# Substitutions in a minibinder against a Fluviicola S9 peptidase

The target is a Fluviicola protein containing a peptidase S9 prolyl oligopeptidase catalytic domain. Its site spans helices, strands and loops, mixing nonpolar and charged side chains. The binder is a helical minibinder of 71 residues.

Target sequence: MENKGFHFESPNGILRGNYASAGKNTPIVLMACGHNGFYHFGMFPTIQAYFEENGISSVAFNYSHCGISDNGDYFDDLERYKNNCRRLEVEDLTFMTKQILENDFFQQPNHLFLLGHSMGGFSAAFASQVIEKKGIALSGLIFLNSLRTLNTRTPEIMEEWKAKGVYFRPNMRTKQDLPQGSEFLAEILASDSTWNMQPIIEKLMIPCFVAHSVEDEAVPFEHGRTIFSWVYKNNLQNAFLPIPHAGHTLNTTHPMKRNSEELQFFCGQVVDWIKLKK

Starting binder sequence: SRIERNIALAGELVEEFGSEETKEKYKKFKRKWDEKKSKLSKKRKVKIVYKLMGERLINPSLYEDLKGLLD

Backbone model:
């Protein structure tokens, strides 16, 4: 495995990550983490290794405001974490796309894909519009267990968040109470307007691969079914992959304790799909 | 069972998103599945579920290969 760590200064802060190279002139997948995700979270290094072994380069990175200020797995910058929002993630994805295409570090890939996990799929969908408006051709979007909407919280949570300007959620891995601030709240409240995913997906003409775990309890299967329903007629290459017997992280943990058949199934199906696109 | 729910789910998705060719191929698969499933091991049934889902549910070409797994 040709792993190359990086950190780039962006207008939003330092973007840290890992570049797994399959060589010059290969397809490259930019991976977008979900909420509380980070570039070396359990399954992501395994996905990168699988892609590399199959001739596909990849980049996994930490958003500027993910709340991790080093290469660790602890949220040590709670102010940045609190101020995170989908707008910042879209900007960070756009910046990384520019780096991937312009910086020799990434070895001139021939096709660029975005892969988003969970909330990362939501952000990748919006980022695709910004990227294509800048004249950058995307070869496809890959949604893994992705949200169809930001509006998933209970009325009780929304009232508390509005009243206090912050909402804390416990993280069981780190034992921290993690703050969510007013910018993300405003995006949720704009789910039927500015941050409505449906018209974005309905207009996509690039190939889309929608994968969703049948038994995902965090983001129910119907999210993936809905995302696919918005796009399936737009391109003959569009595909929907139900992943049987799998949960939100494809039955993986952080740290990764053992390989997952469901993760291997997903990776194999994505590789086959990418290679059909060439 | 999980296996039967996944077979049924594939059928629902083929009905919603599939071409007429895909729908017809799924009907032939399902008919043979219902005839043969009592003779199939759990391991074989799971393999069939994964192959069925690997069609990405809109490509009919794999359904011919599934016939061999049912035999």
């Amino acid at each position: 495995m040709e792993n190359k760590g990086f950190h780039f200064e962006s207008p939003n802060g330092i973007l840290r990550g890992n570049y797994a190279s399959a060589g010059k002139n290969t397809p490259i997948v930019l991976m977008a983490c979900g909420h509380n995700g980070f570039y070396h979270f359990g399954m992501f290094p395994t996905i990168q290794a699988y892609f590399e072994e199959n001739g596909i380069s990849s980049v996994a990175f930490n958003y500027s405001h993910c709340g991790i200020s080093d290469n660790g797995d602890y949220f040590d910058d709670l102010e940045r974490y609190k101020n995170n929002c989908r707008r910042l993630e879209v900007e960070d994805l756009t910046f990384m796309t520019k780096q991937i295409l312009e910086n020799d570090f990434f070895q001139q890939p021939n096709h660029l894909f975005l892969l988003g996990h969970s909330m990362g799929g939501f952000s990748a969908a919006f980022a695709s519009q910004v990227i294509e408006k800048k004249g950058i051709a995307l070869s496809g979007l890959i949604f893994l267990n992705s949200l169809r909407t930001l509006n998933t919280r209970t009325p009780e949570i929304m009232e508390e968040w509005k009243a206090k300007g912050v909402y804390f959620r416990p993280n069981m891995r780190t034992k921290q109470d993690l703050p969510q601030g007013s910018e993300f709240l405003a995006e949720i409240l704009a789910s039927d307007s500015t941050w409505n995913m449906q018209p974005i997906i309905e207009k996509l003409m690039i190939p889309c691969f929608v994968a969703h775990s049948v038994e995902d309890e965090a983001v129910p299967f119907e999210h993936g079914r809905t995302i696919f329903s918005w796009v399936y007629k737009n391109n003959l290459q569009n595909a929907f992959l139900p992943i049987p017997h799998a949960g939100h992280t494809l039955n993986t943990t952080h740290p990764m304790k053992r390989n997952s058949e469901e993760l291997q199934f997903f990776c194999g199906q994505v590789v086959d799909w990418i290679k059909l696109k060439k | 069972s999980r296996i039967e729910r996944n077979i049924a789910l594939a059928g629902e998705l083929v009905e919603e998103f599939g071409s007429e060719e895909t729908k017809e191929k799924y009907k032939k698969f399902k008919r043979k599945w219902d005839e043969k499933k009592s003779k199939l091991s759990k391991k074989r049934k799971v393999k069939i579920v994964y192959k069925l889902m690997g069609e990405r549910l809109i490509n009919p070409s794999l359904y011919e290969d599934l016939k061999g797994l049912l035999d």

All structures and binding effects here are computed predictions, not measurements. Each trial makes substitutions in the baseline, the best binder so far.

## Trial 1: N6Q+E12L+Y50E

Binder N6 grazes target V214, P244 and H245, while E12 forms a salt bridge with target R225. Y50 rests on target P244 and F265 and hydrogen-bonds to E262. The variant's predicted grip is far looser than before. It cannot be placed reliably on the target. Removing a salt bridge and bringing a negative charge near E262 may both contribute.

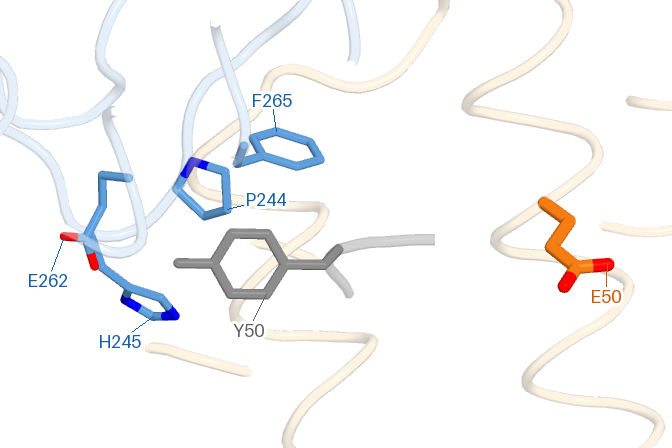
Y50E (old side chain gray, new orange) is overlaid on the earlier pose beside target P244, H245, E262 and F265 (blue). Throughout, dashed lines are the polar contacts of just the one model drawn; the description keeps to bonds found in a majority of the models.

## Trial 2: F17R+V49I

Binder F17 lies against target R225, F228, S229 and Y232, and V49 against target P244. These substitutions are expected to make the binder far inferior to the baseline. I49 keeps its contact, but R17 retains only S229 and Y232, and binder R56 leaves target F209. Arginine probably suits this partly aromatic patch poorly, especially beside the positive R225, although its effect is not isolated.

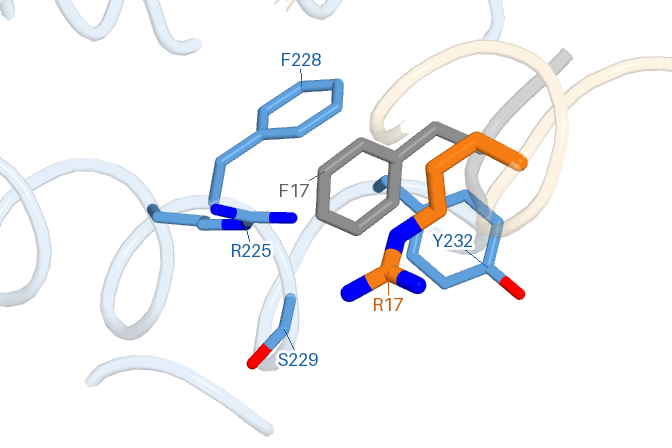
F17R is shown with target R225, F228, S229 and Y232.

## Trial 3: R2L+N6S

Binder R2 forms a salt bridge with target E215 and touches H245, where N6 also makes light contact. Relative to the baseline, the variant is a poorer predicted binder. L2 keeps only H245, and S6 brushes target P244 and H245. The missing charge pair is the likeliest cause.

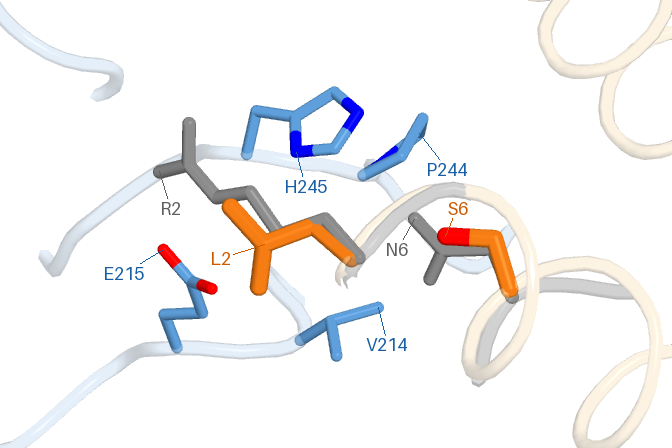
R2L+N6S is shown with target V214, E215, P244 and H245.

## Trial 4: Y50F+G54A+D71N

Binder Y50 contacts target P244, E262 and F265; G54 skims target L241, F265 and Q269; D71 has no stable partner. The modelled grip is tighter than before, and the variant becomes the baseline. F50 keeps P244 and F265 without the E262 hydrogen bond, A54 settles against F265, and N71 remains free. Better nonpolar packing around F265 plausibly explains the gain.

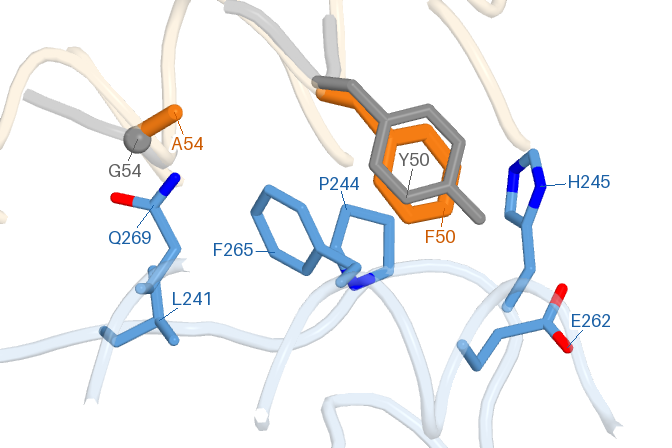
Y50F+G54A is shown with target L241, P244, E262, F265 and Q269.

## Trial 5: A8K+I58V

Neither A8, in binder helix 1, nor I58, in the loop after helix 3, touches the target consistently. In predicted binding, the variant is on par with the baseline and is not retained. K8 stays clear of the interface, while V58 reaches target F228, apparently to little effect.

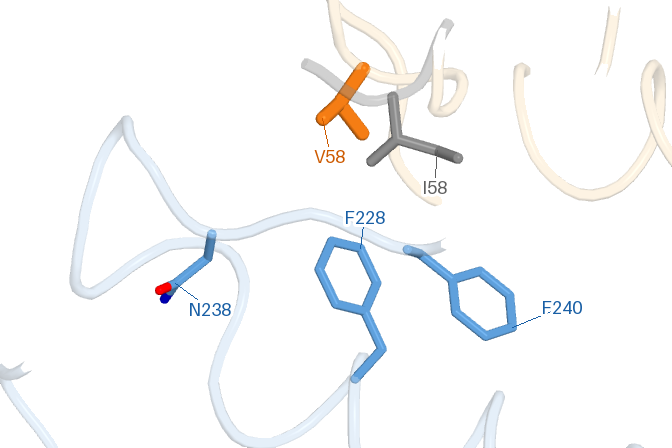
I58V is shown with target F228, N238 and F240.

## Trial 6: R2A+E16V+V49A

Binder R2 and E16 form salt bridges with target E215 and R225, respectively, and V49 touches target P244. The substitutions are predicted to give a much poorer binder than the baseline. No dependable bound arrangement emerges. The combined loss of charge pairing and nonpolar bulk is a likely reason.

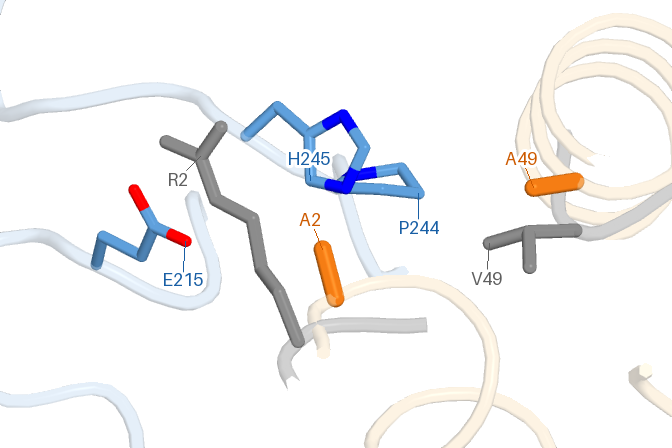
R2A+V49A is overlaid on the earlier pose beside target E215, P244 and H245.

## Trial 7: R56I+I58V

Binder R56, at the end of helix 3, touches target A239, while I58 lacks a lasting contact. The computed grip tightens, and both substitutions enter the baseline. I56 has no steady partner, but V58 now meets target A239 and L241. Binder L57 lies against target F240, their backbones hydrogen-bonded, and binder A54 gains target Q269. Since I58V brings no evident gain in trial 5, replacing R56 may be what lets the loop settle along the target strand.

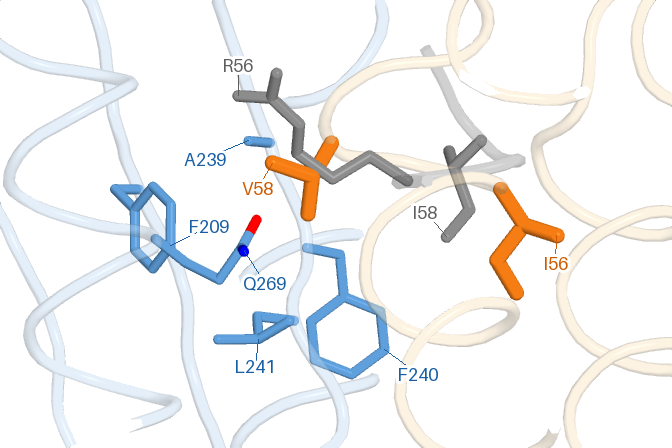
R56I+I58V is shown with target F209, A239, F240 and L241, with the old binder overlaid on the new pose.

## Trial 8: F50W+M53Y+A54L

In binder helix 3, F50 touches target P244, E262 and F265; M53 touches P242 and P244; and A54 touches F265 and Q269. Enlarging all three leaves predicted binding far inferior to the baseline. W50 and Y53 keep those partners, but L54 loses Q269. The L57 backbone bond disappears, as do contacts from binder V46 to target H245 and from V58 to A239. The added bulk may keep the helix and loop from seating closely.

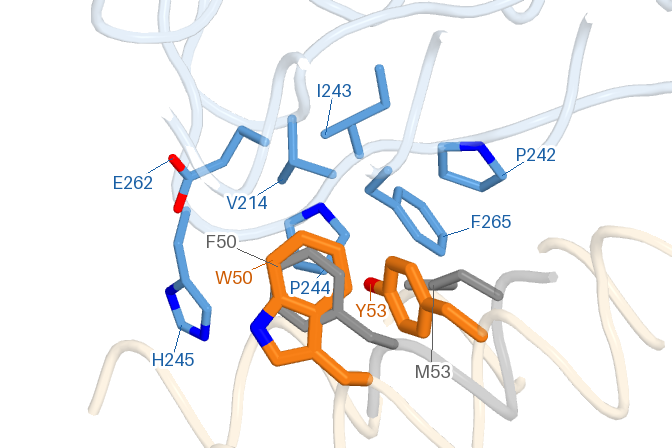
F50W+M53Y is shown with target P242, P244, E262 and F265.

## Trial 9: R2H+F17L+M53Y

Binder R2 pairs with target E215, F17 covers the patch around target F228, and M53 rests on target P242 and P244. The variant is modelled as a much poorer binder. The pose shifts: H2 touches E215 without a salt bridge, L17 retains only F228, and the L57 backbone bond is lost, although Y53 keeps both prolines. Weaker anchoring of helix 1 and extra bulk in helix 3 could each contribute.

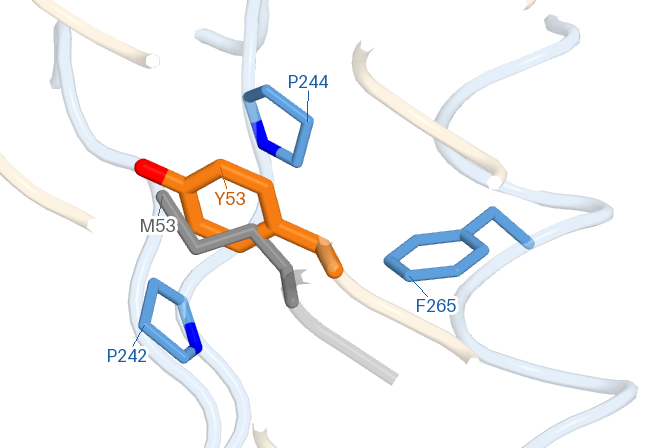
M53Y is shown with target P242, P244 and F265.

## Trial 10: R2K+L57D

Binder R2 engages target E215 and H245, while L57 holds target F240 through packing and its backbone bond. The predicted grip is looser than before. K2 preserves the salt bridge, but D57 leaves F240 and only grazes target N238. This points to aspartate being a poor partner for the aromatic F240, though a cost from lysine remains possible.

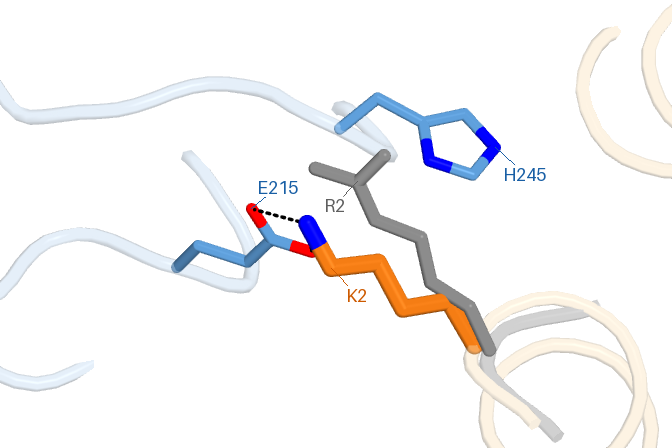
R2K is shown with target E215 and H245.

## Trial 11: F17L+L57F+V58I

Binder F17 contacts target R225, F228, S229 and Y232, while L57 and V58 line target A239, F240 and L241. The variant's expected binding is inferior to the baseline. L17 loses R225 and Y232, and F57 touches F240 without the backbone bond. I58 adds target F209 and F240, which seemingly fails to offset those losses.

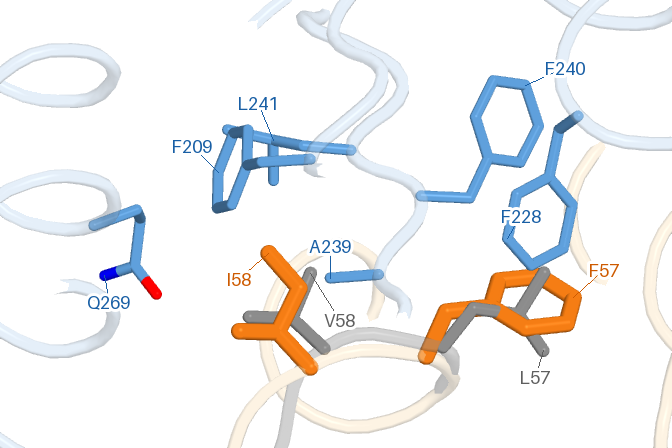
L57F+V58I is shown with target F209, A239, F240 and L241.

## Trial 12: K42E+E55W+S61A

Binder K42 and E55 lie in helix 3 and S61 in helix 4, all without persistent target contacts. The variant is a better predicted binder and becomes the baseline. The new residues likewise have no steady partners, so contacts do not explain the gain.

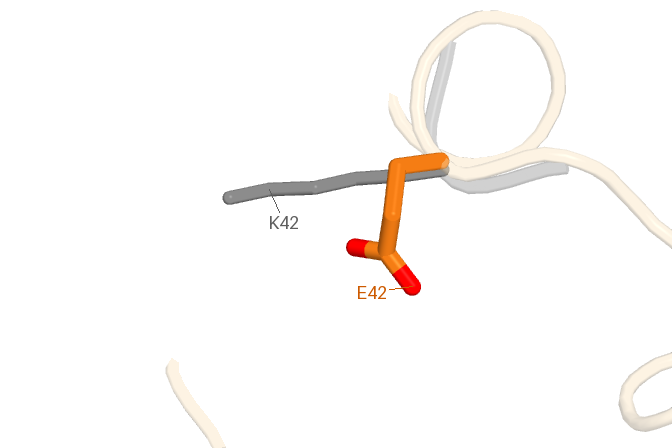
K42E is shown with no target residue near enough to draw.

## Trial 13: N6S+V46N

Binder N6 lightly touches target V214, P244 and H245, and V46 leans on H245. The computed grip is neither tighter nor looser, and the baseline stands. S6 remains marginal, while N46 hydrogen-bonds to H245, which binder F50 also reaches. The polar contact may simply replace packing of similar value.

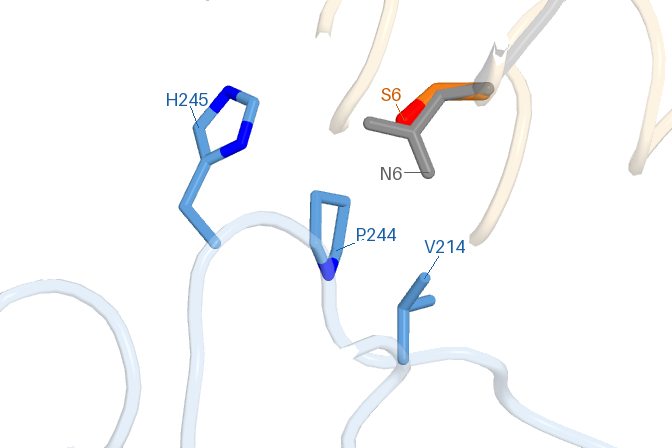
N6S is shown with target V214, P244 and H245.

## Trial 14: E12W+A54Y

Binder E12 pairs with target R225, and A54 fits against target F265 and Q269. The substitutions are predicted to make the binder far inferior to the baseline. W12 makes no stable contact, Y54 keeps both partners, and binder N6 gains a hydrogen bond to target H245. The lost salt bridge, crowding at position 54, or both may be responsible.

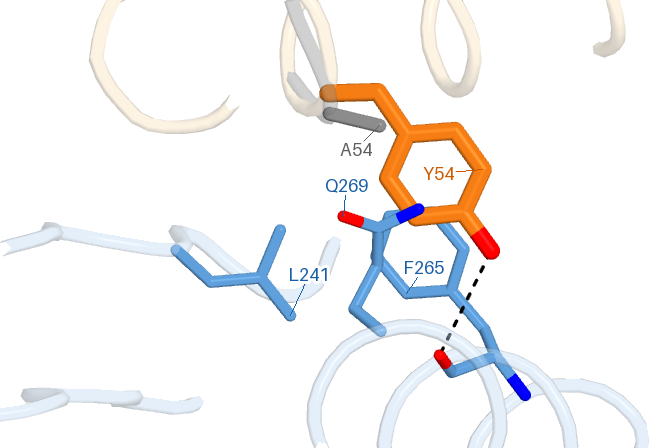
A54Y is shown with target L241, F265 and Q269.

## Trial 15: L9F+L13Q+F17V

Along binder helix 1, L9 meets target V214 and F221, L13 meets R225 and F240, and F17 covers the F228 patch. Relative to the baseline, the variant is a far poorer predicted binder. Its position on the target is uncertain. Changing size and polarity together probably disrupts this nonpolar face.

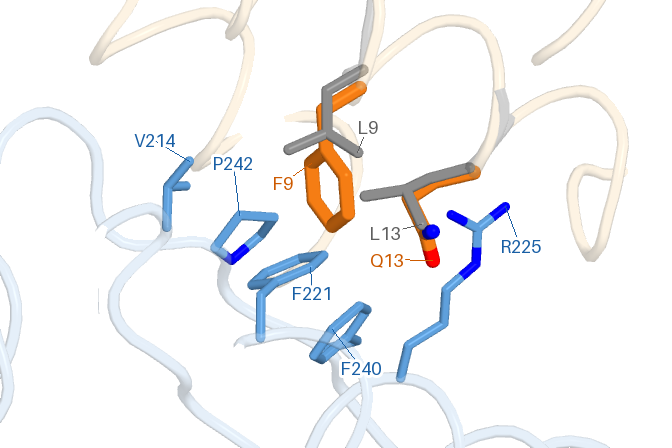
L9F+L13Q is overlaid on the earlier pose beside target V214, F221, R225, F240 and P242.

## Final design and target preferences

The best design comes from trial 12 and carries K42E+Y50F+G54A+E55W+R56I+I58V+S61A+D71N. It is predicted to bind far better than the start, with a confidently modelled interface.

Final binder sequence: SRIERNIALAGELVEEFGSEETKEKYKKFKRKWDEKKSKLSEKRKVKIVFKLMAWILVNPALYEDLKGLLN

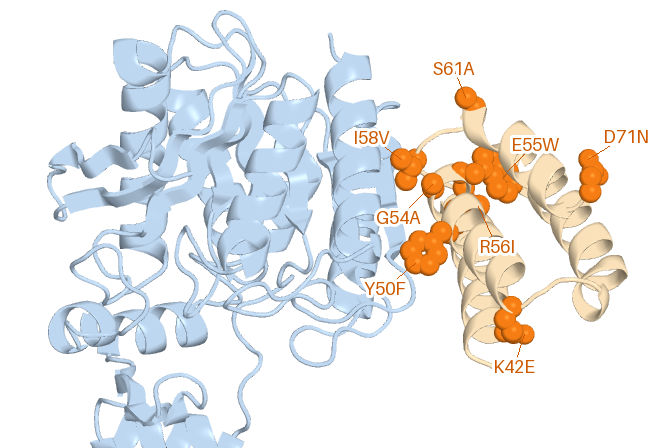
The final complex shows the target in pale blue, the binder in pale orange and the substituted side chains as orange spheres.

In binder helix 1, the predictions favor a nonpolar face of L9, L13 and aromatic F17, supported by a positive residue at position 2 for target E215 and glutamates at 12 and 16 for target R225. In helix 3, they favor V49, F50, M53 and a small A54 over target P242, P244 and F265. In the following loop, L57 and V58 suit the target strand, with a backbone hydrogen bond to F240. Binder positions 6 and 46 appear more tolerant.

Because substitutions come in groups, these individual preferences are inferences. The predictions disfavor removing the salt bridges, replacing the ring at position 17, enlarging positions 50, 53 and 54 together, and placing acidic side chains at 50 or 57.